Biochemist: The target is a putative eukaryotic 60S ribosomal protein L26: MKFNKQKSSSRRKMRKAHFTAPAGLRRKIMSSKLSKELRLKYKTRSLPVRKDDEVLICRGHNHGREGKVVKINRKRYKIYVERVTREKVNGESTFIGIHPSNVVLTKLKVDKNRKKILDRKAAKEN

The starting design is a 68-residue minibinder: GEEEEEERRRLIRGRIAHYKRDLEYYRRRFEEIARRPESERRERQLEATREMMEFLRDQIRDFEKLLQ

In silico complex, binder last:
């Protein structure tokens, strides 16, 4: 039972129901810097990270490692990179969550929709 | 409402604080690399670090605009 029916439970439900960042804000948080090569190629400085993009990790124990993004957690604002894991006590490997602001995009997965986004961003910046 | 707007602003402020901490980390890293003997590797690392700092400054500016 909600002992403080206004304070405790109502706030949690209201936050849960309304704790959804606008798509634009979330996309901005999930953005990473493009490498120099990609910046020159696509005429833009940053892009939201997607699964199958390749990244270079710039901070932490795994700095200097490159790999393909295998998973994205938009709720916690984390990406997960292939072979970048830690070993659990039970011997299983678990992916290390990395913030997009600490990686650089080195190769992009480009499909028709992403091409349109890249073209739009290039026109805006030019 | 007011509660939703307060939660949005709290998220934005938290992101700004996060980016500022990262910016200071890369600023210190830039200084550390700059003390190394001159080499092509050193210059590449300085350029990469400077570019990351620029990215973080842009993020901070964009998120601060969202609070106005």
């Amino acid at each position: 039972m909600k002992f403080n029916k206004q304070k405790s439970s109502s706030r949690r439900k209201m936050r849960k129901a309304h704790f959804t960042a606008p798509a634009g804000l979330r996309r901005k948080i999930m953005s990473s810097k493009l490498s120099k090569e990609l910046r020159l190629k696509y005429k833009t400085r940053s892009l939201p990270v997607r699964k199958d993009d390749e990244v270079l990790i710039c901070r932490g124990h795994n700095h200097g490692r490159e790999g393909k993004v295998v998973k994205i957690n938009r709720k916690r604002y984390k990406i997960y990179v292939e072979r970048v894991t830690r070993e659990k006590v039970n011997g299983e490997s678990t992916f290390i969550g990395i913030h997009p602001s600490n990686v650089v995009l080195t190769k992009l997965k480009v499909d028709k929709n992403r091409k349109k986004i890249l073209d739009r961003k290039a026109a805006k910046e030019n | 409402g007011e509660e939703e707007e307060e939660e949005r602003r709290r998220l934005i402020r938290g992101r700004i604080a996060h980016y500022k901490r990262d910016l200071e980390y890369y600023r210190r890293r830039f200084e550390e690399i700059a003390r190394r003997p001159e080499s092509e590797r050193r210059e590449r690392q300085l350029e990469a670090t400077r570019e990351m700092m620029e990215f973080l400054r842009d993020q901070i500016r964009d998120f601060e605009k969202l609070l106005q």

Where do they meet?

Structural biologist: Two binder helices cover a site that includes the target's hydrophobic L25 and I29, its basic K28, K33, R39, R45 and R59, and a polar loop bearing H99, S101 and N102. All structures and binding effects here come from computation, not measurement.

Biochemist: Each design is compared with the template, the best so far. In the binder's first helix, E4 grazes target H18. Does E4P reduce affinity?

Structural biologist: No, predicted affinity stays about the same. Proline makes no lasting contact, and a helix can probably accommodate it so near its start.

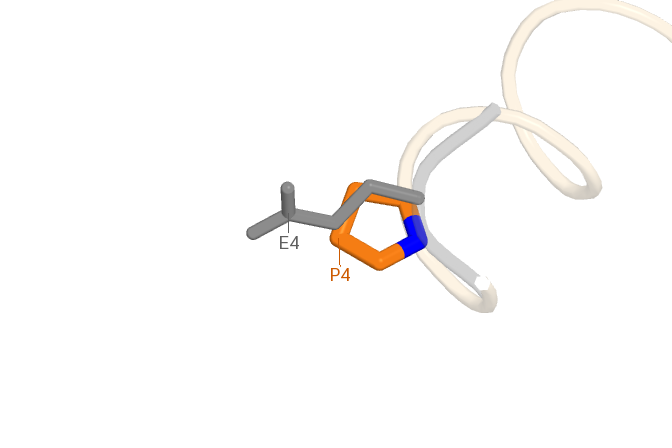
E4P with the old binder overlaid on the new pose, old side chain gray and new orange; target residues, blue in close-ups, are too distant to appear. In every panel, a dashed line is a polar contact in that particular model; the discussion ignores those that don't recur across predictions.

Biochemist: Its neighbor E3 has no stable target contact. Is the binder improved by E3Y?

Structural biologist: It appears not; modelled binding hardly changes. The tyrosine ring finds no steady partner either.

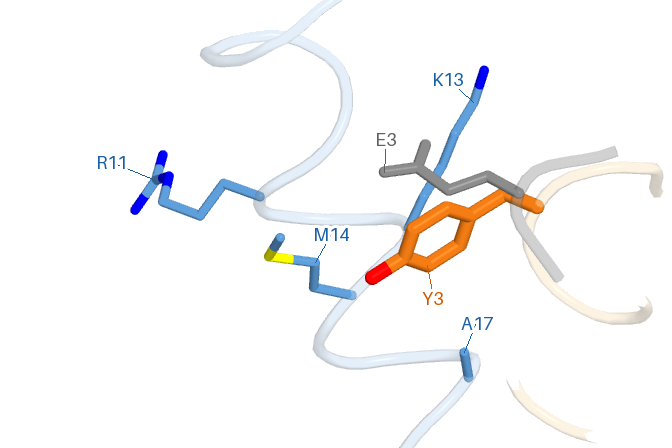
E3Y with target R11, K13, M14 and A17.

Biochemist: Binder R15, in the first helix, rests against target I29 and hydrogen-bonds to H99. E47, in the second, has no steady contact. Does R15L/E47V impair binding?

Structural biologist: Yes, predicted binding is impaired. Leucine keeps the I29 contact but cannot make the hydrogen bond, valine engages nothing, and binder Y19 now meets target H99. Leucine's fit or valine's low helix propensity could be responsible; the pair doesn't separate them.

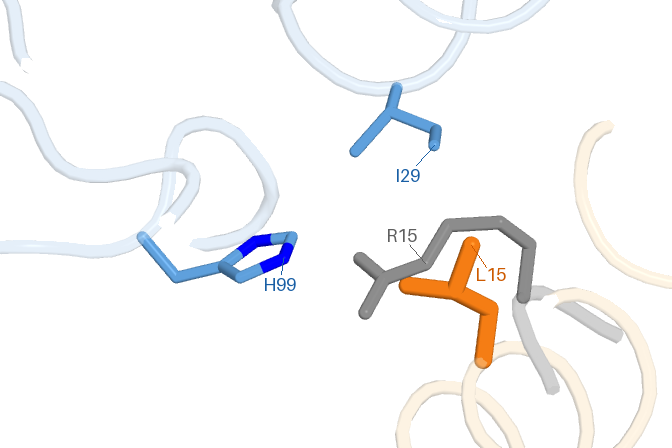
R15L with target I29 and H99.

Biochemist: Back to binder E4, at the edge of target H18. Does E4I hurt binding?

Structural biologist: No, computed binding is essentially unchanged. Isoleucine reaches target F19, but this peripheral hydrophobic contact seems to add little.

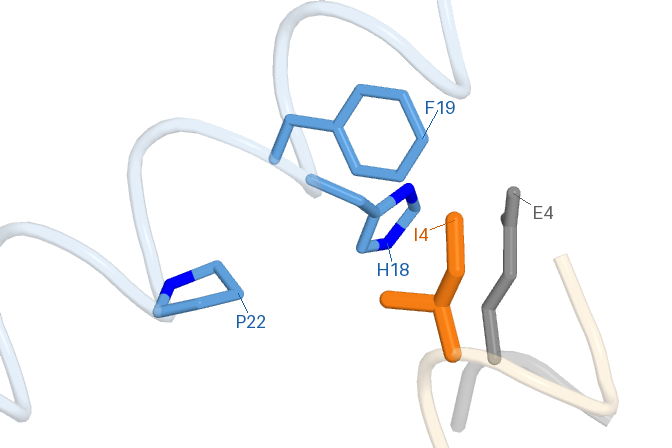
E4I with target H18, F19 and P22.

Biochemist: Binder R10, in the first helix, has no steady partner. Tell me what R10E does to affinity.

Structural biologist: It leaves predicted affinity about where it was. Glutamate also stays unengaged, so reversing the charge here apparently matters little, even against a basic target.

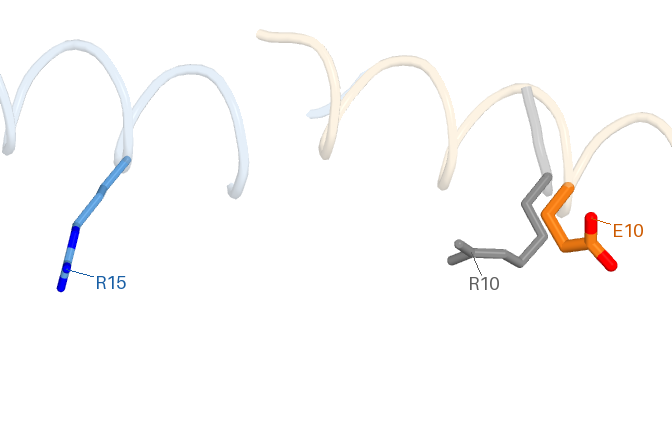
R10E with target R15.

Biochemist: Y19, midway along the binder's first helix, lies against target S101. Does Y19F reduce affinity?

Structural biologist: Yes, it is predicted to. Phenylalanine still meets S101, so the contacts don't explain the loss. The missing hydroxyl may suit these polar surroundings.

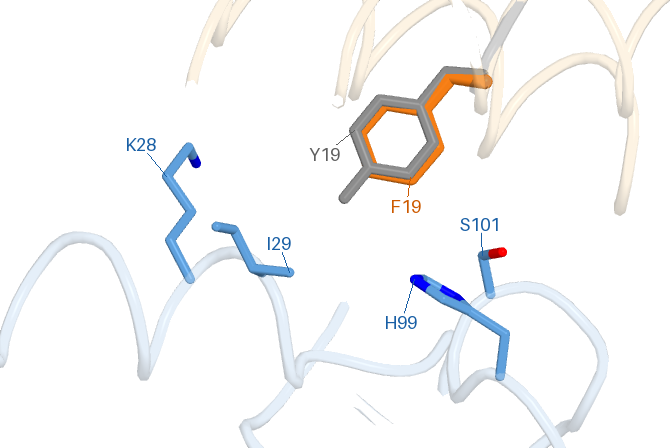
Y19F with target K28, I29, H99 and S101.

Biochemist: F63, in the binder's second helix, nestles against target L25, K28 and I29, while E3 is unengaged. Is the binder improved by E3M/F63Y?

Structural biologist: It appears not; predicted binding worsens sharply, and the complex cannot be placed reliably. Since position 3 tolerated tyrosine, I suspect the hydroxyl added beside a hydrophobic patch, though neither replacement is tested alone.

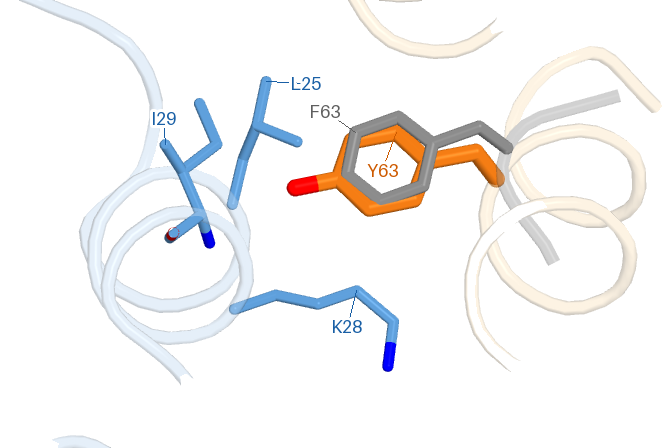
F63Y with target L25, K28 and I29.

Biochemist: Q59, in the binder's second helix, hydrogen-bonds to the backbone of target K28. Does Q59A impair binding?

Structural biologist: Yes, severely in the prediction, which yields no trustworthy arrangement. Alanine's side chain cannot form that bond, which probably helps hold the helix in register.

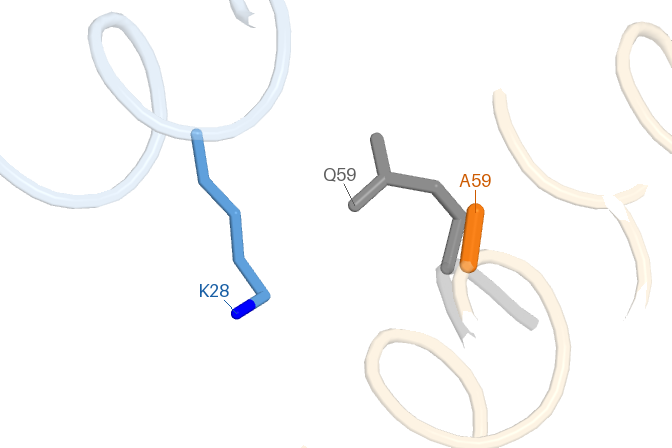
Q59A with target K28.

Biochemist: Does shortening the binder's unengaged E3, with E3D, hurt binding?

Structural biologist: No, modelled binding is essentially unchanged. Aspartate keeps the charge and likewise finds no lasting partner.

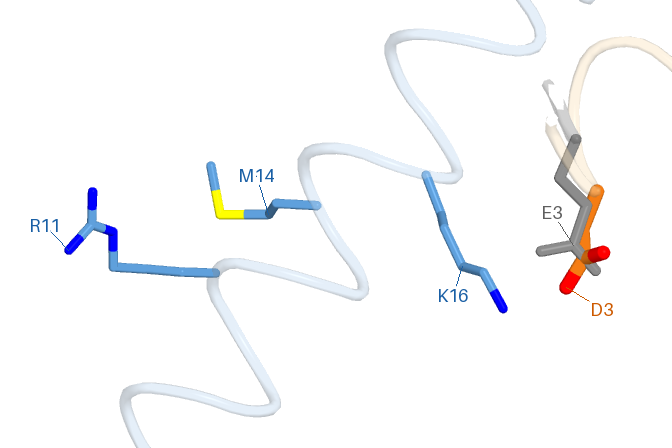
E3D with target R11, M14 and K16.

Biochemist: On the binder's second helix, E51 lies against target K33 and forms salt bridges with it and R39. D62 touches and pairs with target K28. Tell me what E51H/D62E does to affinity.

Structural biologist: It lowers predicted affinity greatly, leaving no dependable binding mode. Histidine removes a negative charge facing basic residues, and the longer glutamate may fit K28 poorly. Either or both could be the cause.

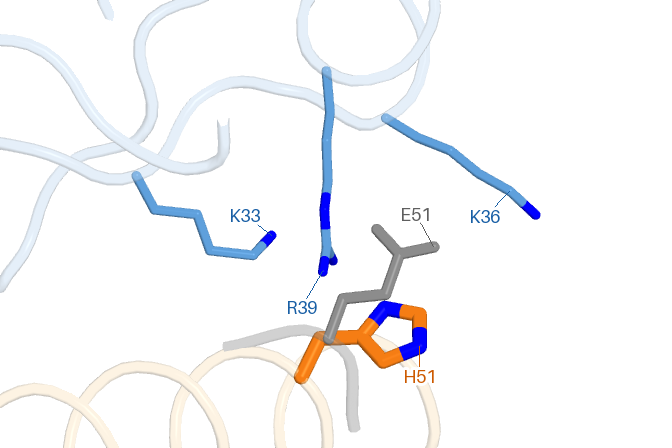
E51H with target K33, K36 and R39.

Biochemist: Binder E3 again, with no steady contact. Does E3V reduce affinity?

Structural biologist: No, it raises predicted affinity, and this design becomes the template. Valine brushes target M14. A compact hydrophobic group may suit that spot better than an acid or a large ring, but so faint a contact is a thin explanation.

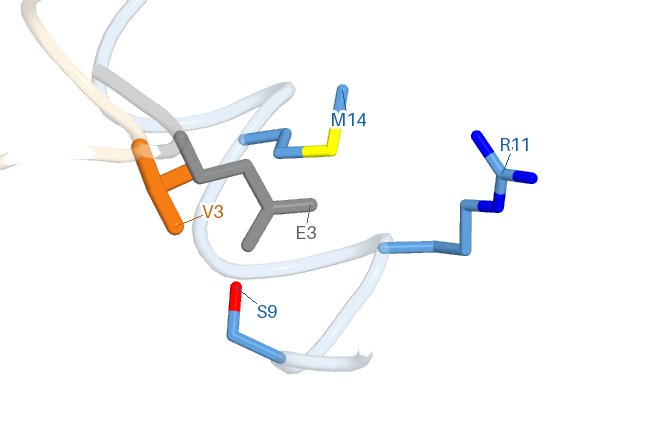
E3V with target S9, R11 and M14.

Biochemist: In the binder's first helix, E7 skims target A17, while D22 forms a salt bridge with target R59 and a hydrogen bond with S101. Is the binder improved by E7A/D22S?

Structural biologist: It appears so in the prediction, and both replacements join E3V in the template. Alanine has no steady contact, and serine only grazes target R59, S101 and N102. However, binder H18 gains a hydrogen bond to target S101, and binder Q59 gains another to target K28. The smaller serine may let the interface settle, although alanine could contribute too.

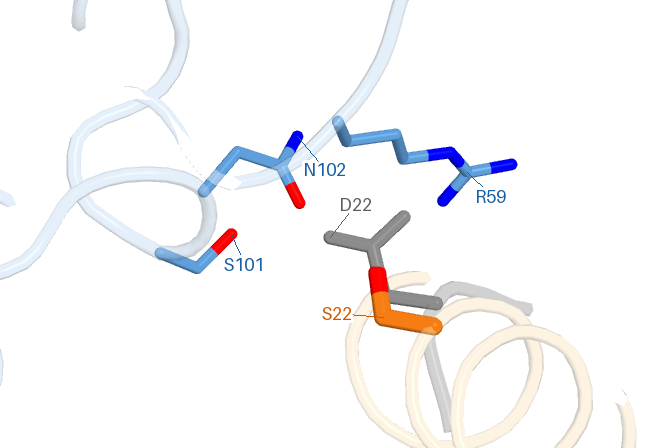
D22S with target R59, S101 and N102.

Biochemist: In this template, binder E4 sits against target H18. Does E4P impair binding now?

Structural biologist: No; predicted binding is left intact. Proline gives up that contact, which seems dispensable.

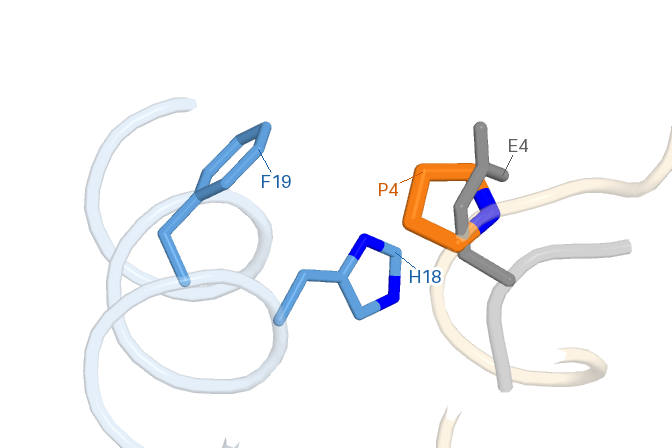
E4P with target H18 and F19.

Biochemist: Binder R15 still leans on target I29, though now without its hydrogen bond to H99. Does R15M hurt binding?

Structural biologist: No, it is predicted to help, and R15M enters the template. Methionine keeps the I29 contact, and binder H18 gains a hydrogen bond to target H99. A flexible, uncharged chain plausibly suits a hydrophobic spot on a basic surface. The leucine design fared worse, but it had a branched chain here, an earlier template and E47V.

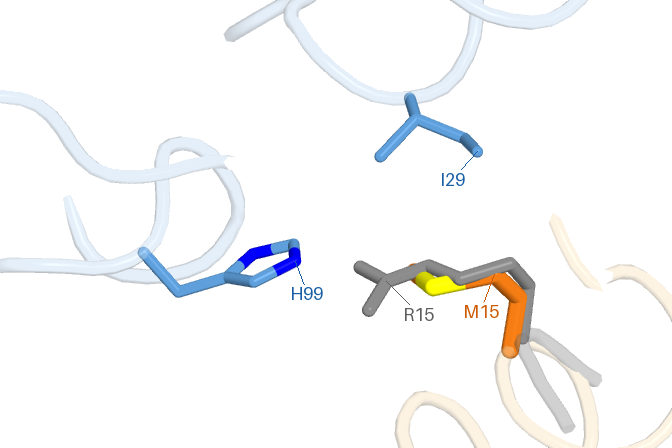
R15M with target I29 and H99.

Biochemist: Binder E4 now lightly touches target A17 and H18. Tell me what E4P does to affinity here.

Structural biologist: It leaves computed affinity about the same, so the template keeps E4. Proline meets target F19, as isoleucine did, again without evident benefit.

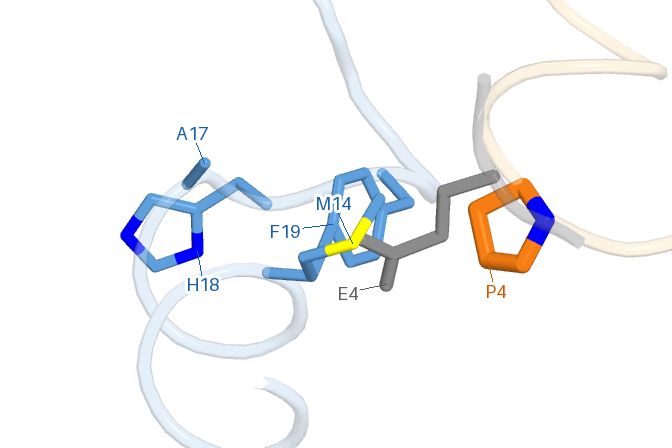
E4P with target M14, A17, H18 and F19.

Biochemist: Binder Y19 still rests against target S101. Does Y19L reduce affinity?

Structural biologist: Yes, modelled affinity falls. Leucine scarcely reaches S101. Binder M15 picks up target H99 and binder M52 picks up target K33, but binder E51 loses its packing against K33 and its salt bridge to R39, and binder F55 leaves target S32. With phenylalanine also worse, tyrosine's full reach and hydroxyl may help seat the binder.

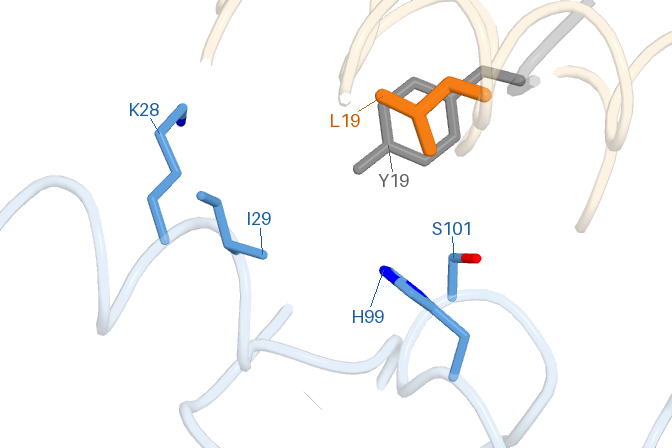
Y19L with target K28, I29, H99 and S101.

Biochemist: In the binder's second helix, F55 contacts target S32, K33, S46 and S101, and L66 just reaches target L25. Is the binder improved by F55A/L66K?

Structural biologist: It appears not; predicted binding is much worse. Alanine retains only K33, while lysine lies against L25. Binder L11 loses target Y77, binder H18 its hydrogen bond to H99, and binder E51 its packing against K33. Removing the ring probably leaves a gap, though a positive charge beside L25 may also cost something.

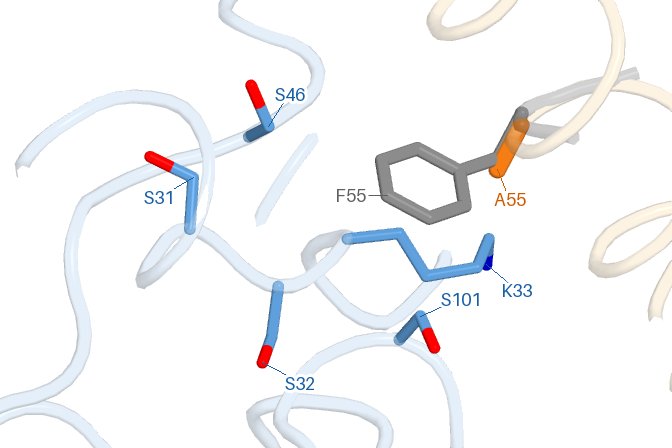
F55A with target S31, S32, K33, S46 and S101.

Biochemist: Binder H18, in the first helix, lies against target H99 and hydrogen-bonds to it and S101. F55 has the contacts just described. Does H18Q/F55T impair binding?

Structural biologist: Yes, predicted binding is badly impaired. Glutamine touches H99 without those hydrogen bonds, and threonine keeps only K33. Target K28 also loses its backbone bond to binder Q59 and its contact and salt bridge with binder D62. Both designs that shrink F55 fare poorly, suggesting that its bulk matters, but each carries another replacement.

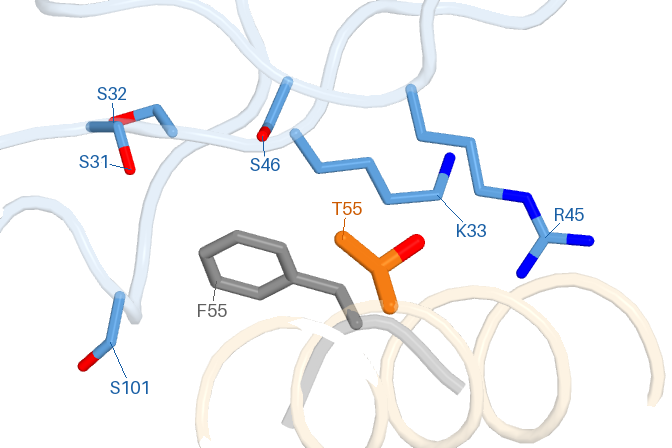
F55T with target S31, S32, K33, R45, S46 and S101.

Biochemist: Which design is best overall?

Structural biologist: The one carrying E3V/E7A/R15M/D22S, predicted to bind far better than the start, with a confidently modelled interface: GEVEEEARRRLIRGMIAHYKRSLEYYRRRFEEIARRPESERRERQLEATREMMEFLRDQIRDFEKLLQ

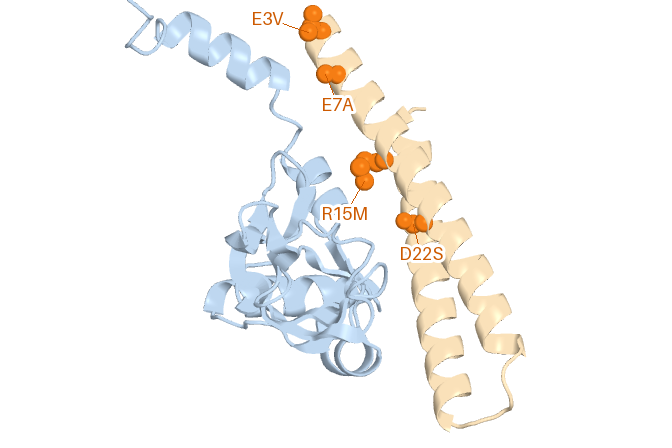
The final complex, target pale blue and binder pale orange, with side chains that differ from the start as orange spheres.

Biochemist: So what does this target want from a binder?

Structural biologist: The predictions favor hydrophobic cover for target L25 and I29, supplied by binder L11, I12, M15 and F63, and a large ring at binder position 55, against target S32, K33, S46 and S101. The target's polar loop appears to suit binder H18, bonding to H99 and S101, Y19 beside S101, and Y26, bonding to N102. Binder Q59 supplies an apparently crucial bond to the target's K28 backbone.

Acids on the second helix face the target's positive charges: E47 pairs with K36, E51 with K33 and R39, D58 with R45, and D62 with K28. Not every salt bridge seems necessary, since serine at binder position 22 is favored when introduced with alanine at 7. Valine is favored at binder position 3, while positions 4 and 10 look tolerant.

The predictions argue against trading binder Y19 for phenylalanine or leucine, or Q59 for alanine. On the less certain evidence of paired replacements, they also discourage shrinking F55, adding a hydroxyl to F63, or disturbing H18, E51 and D62.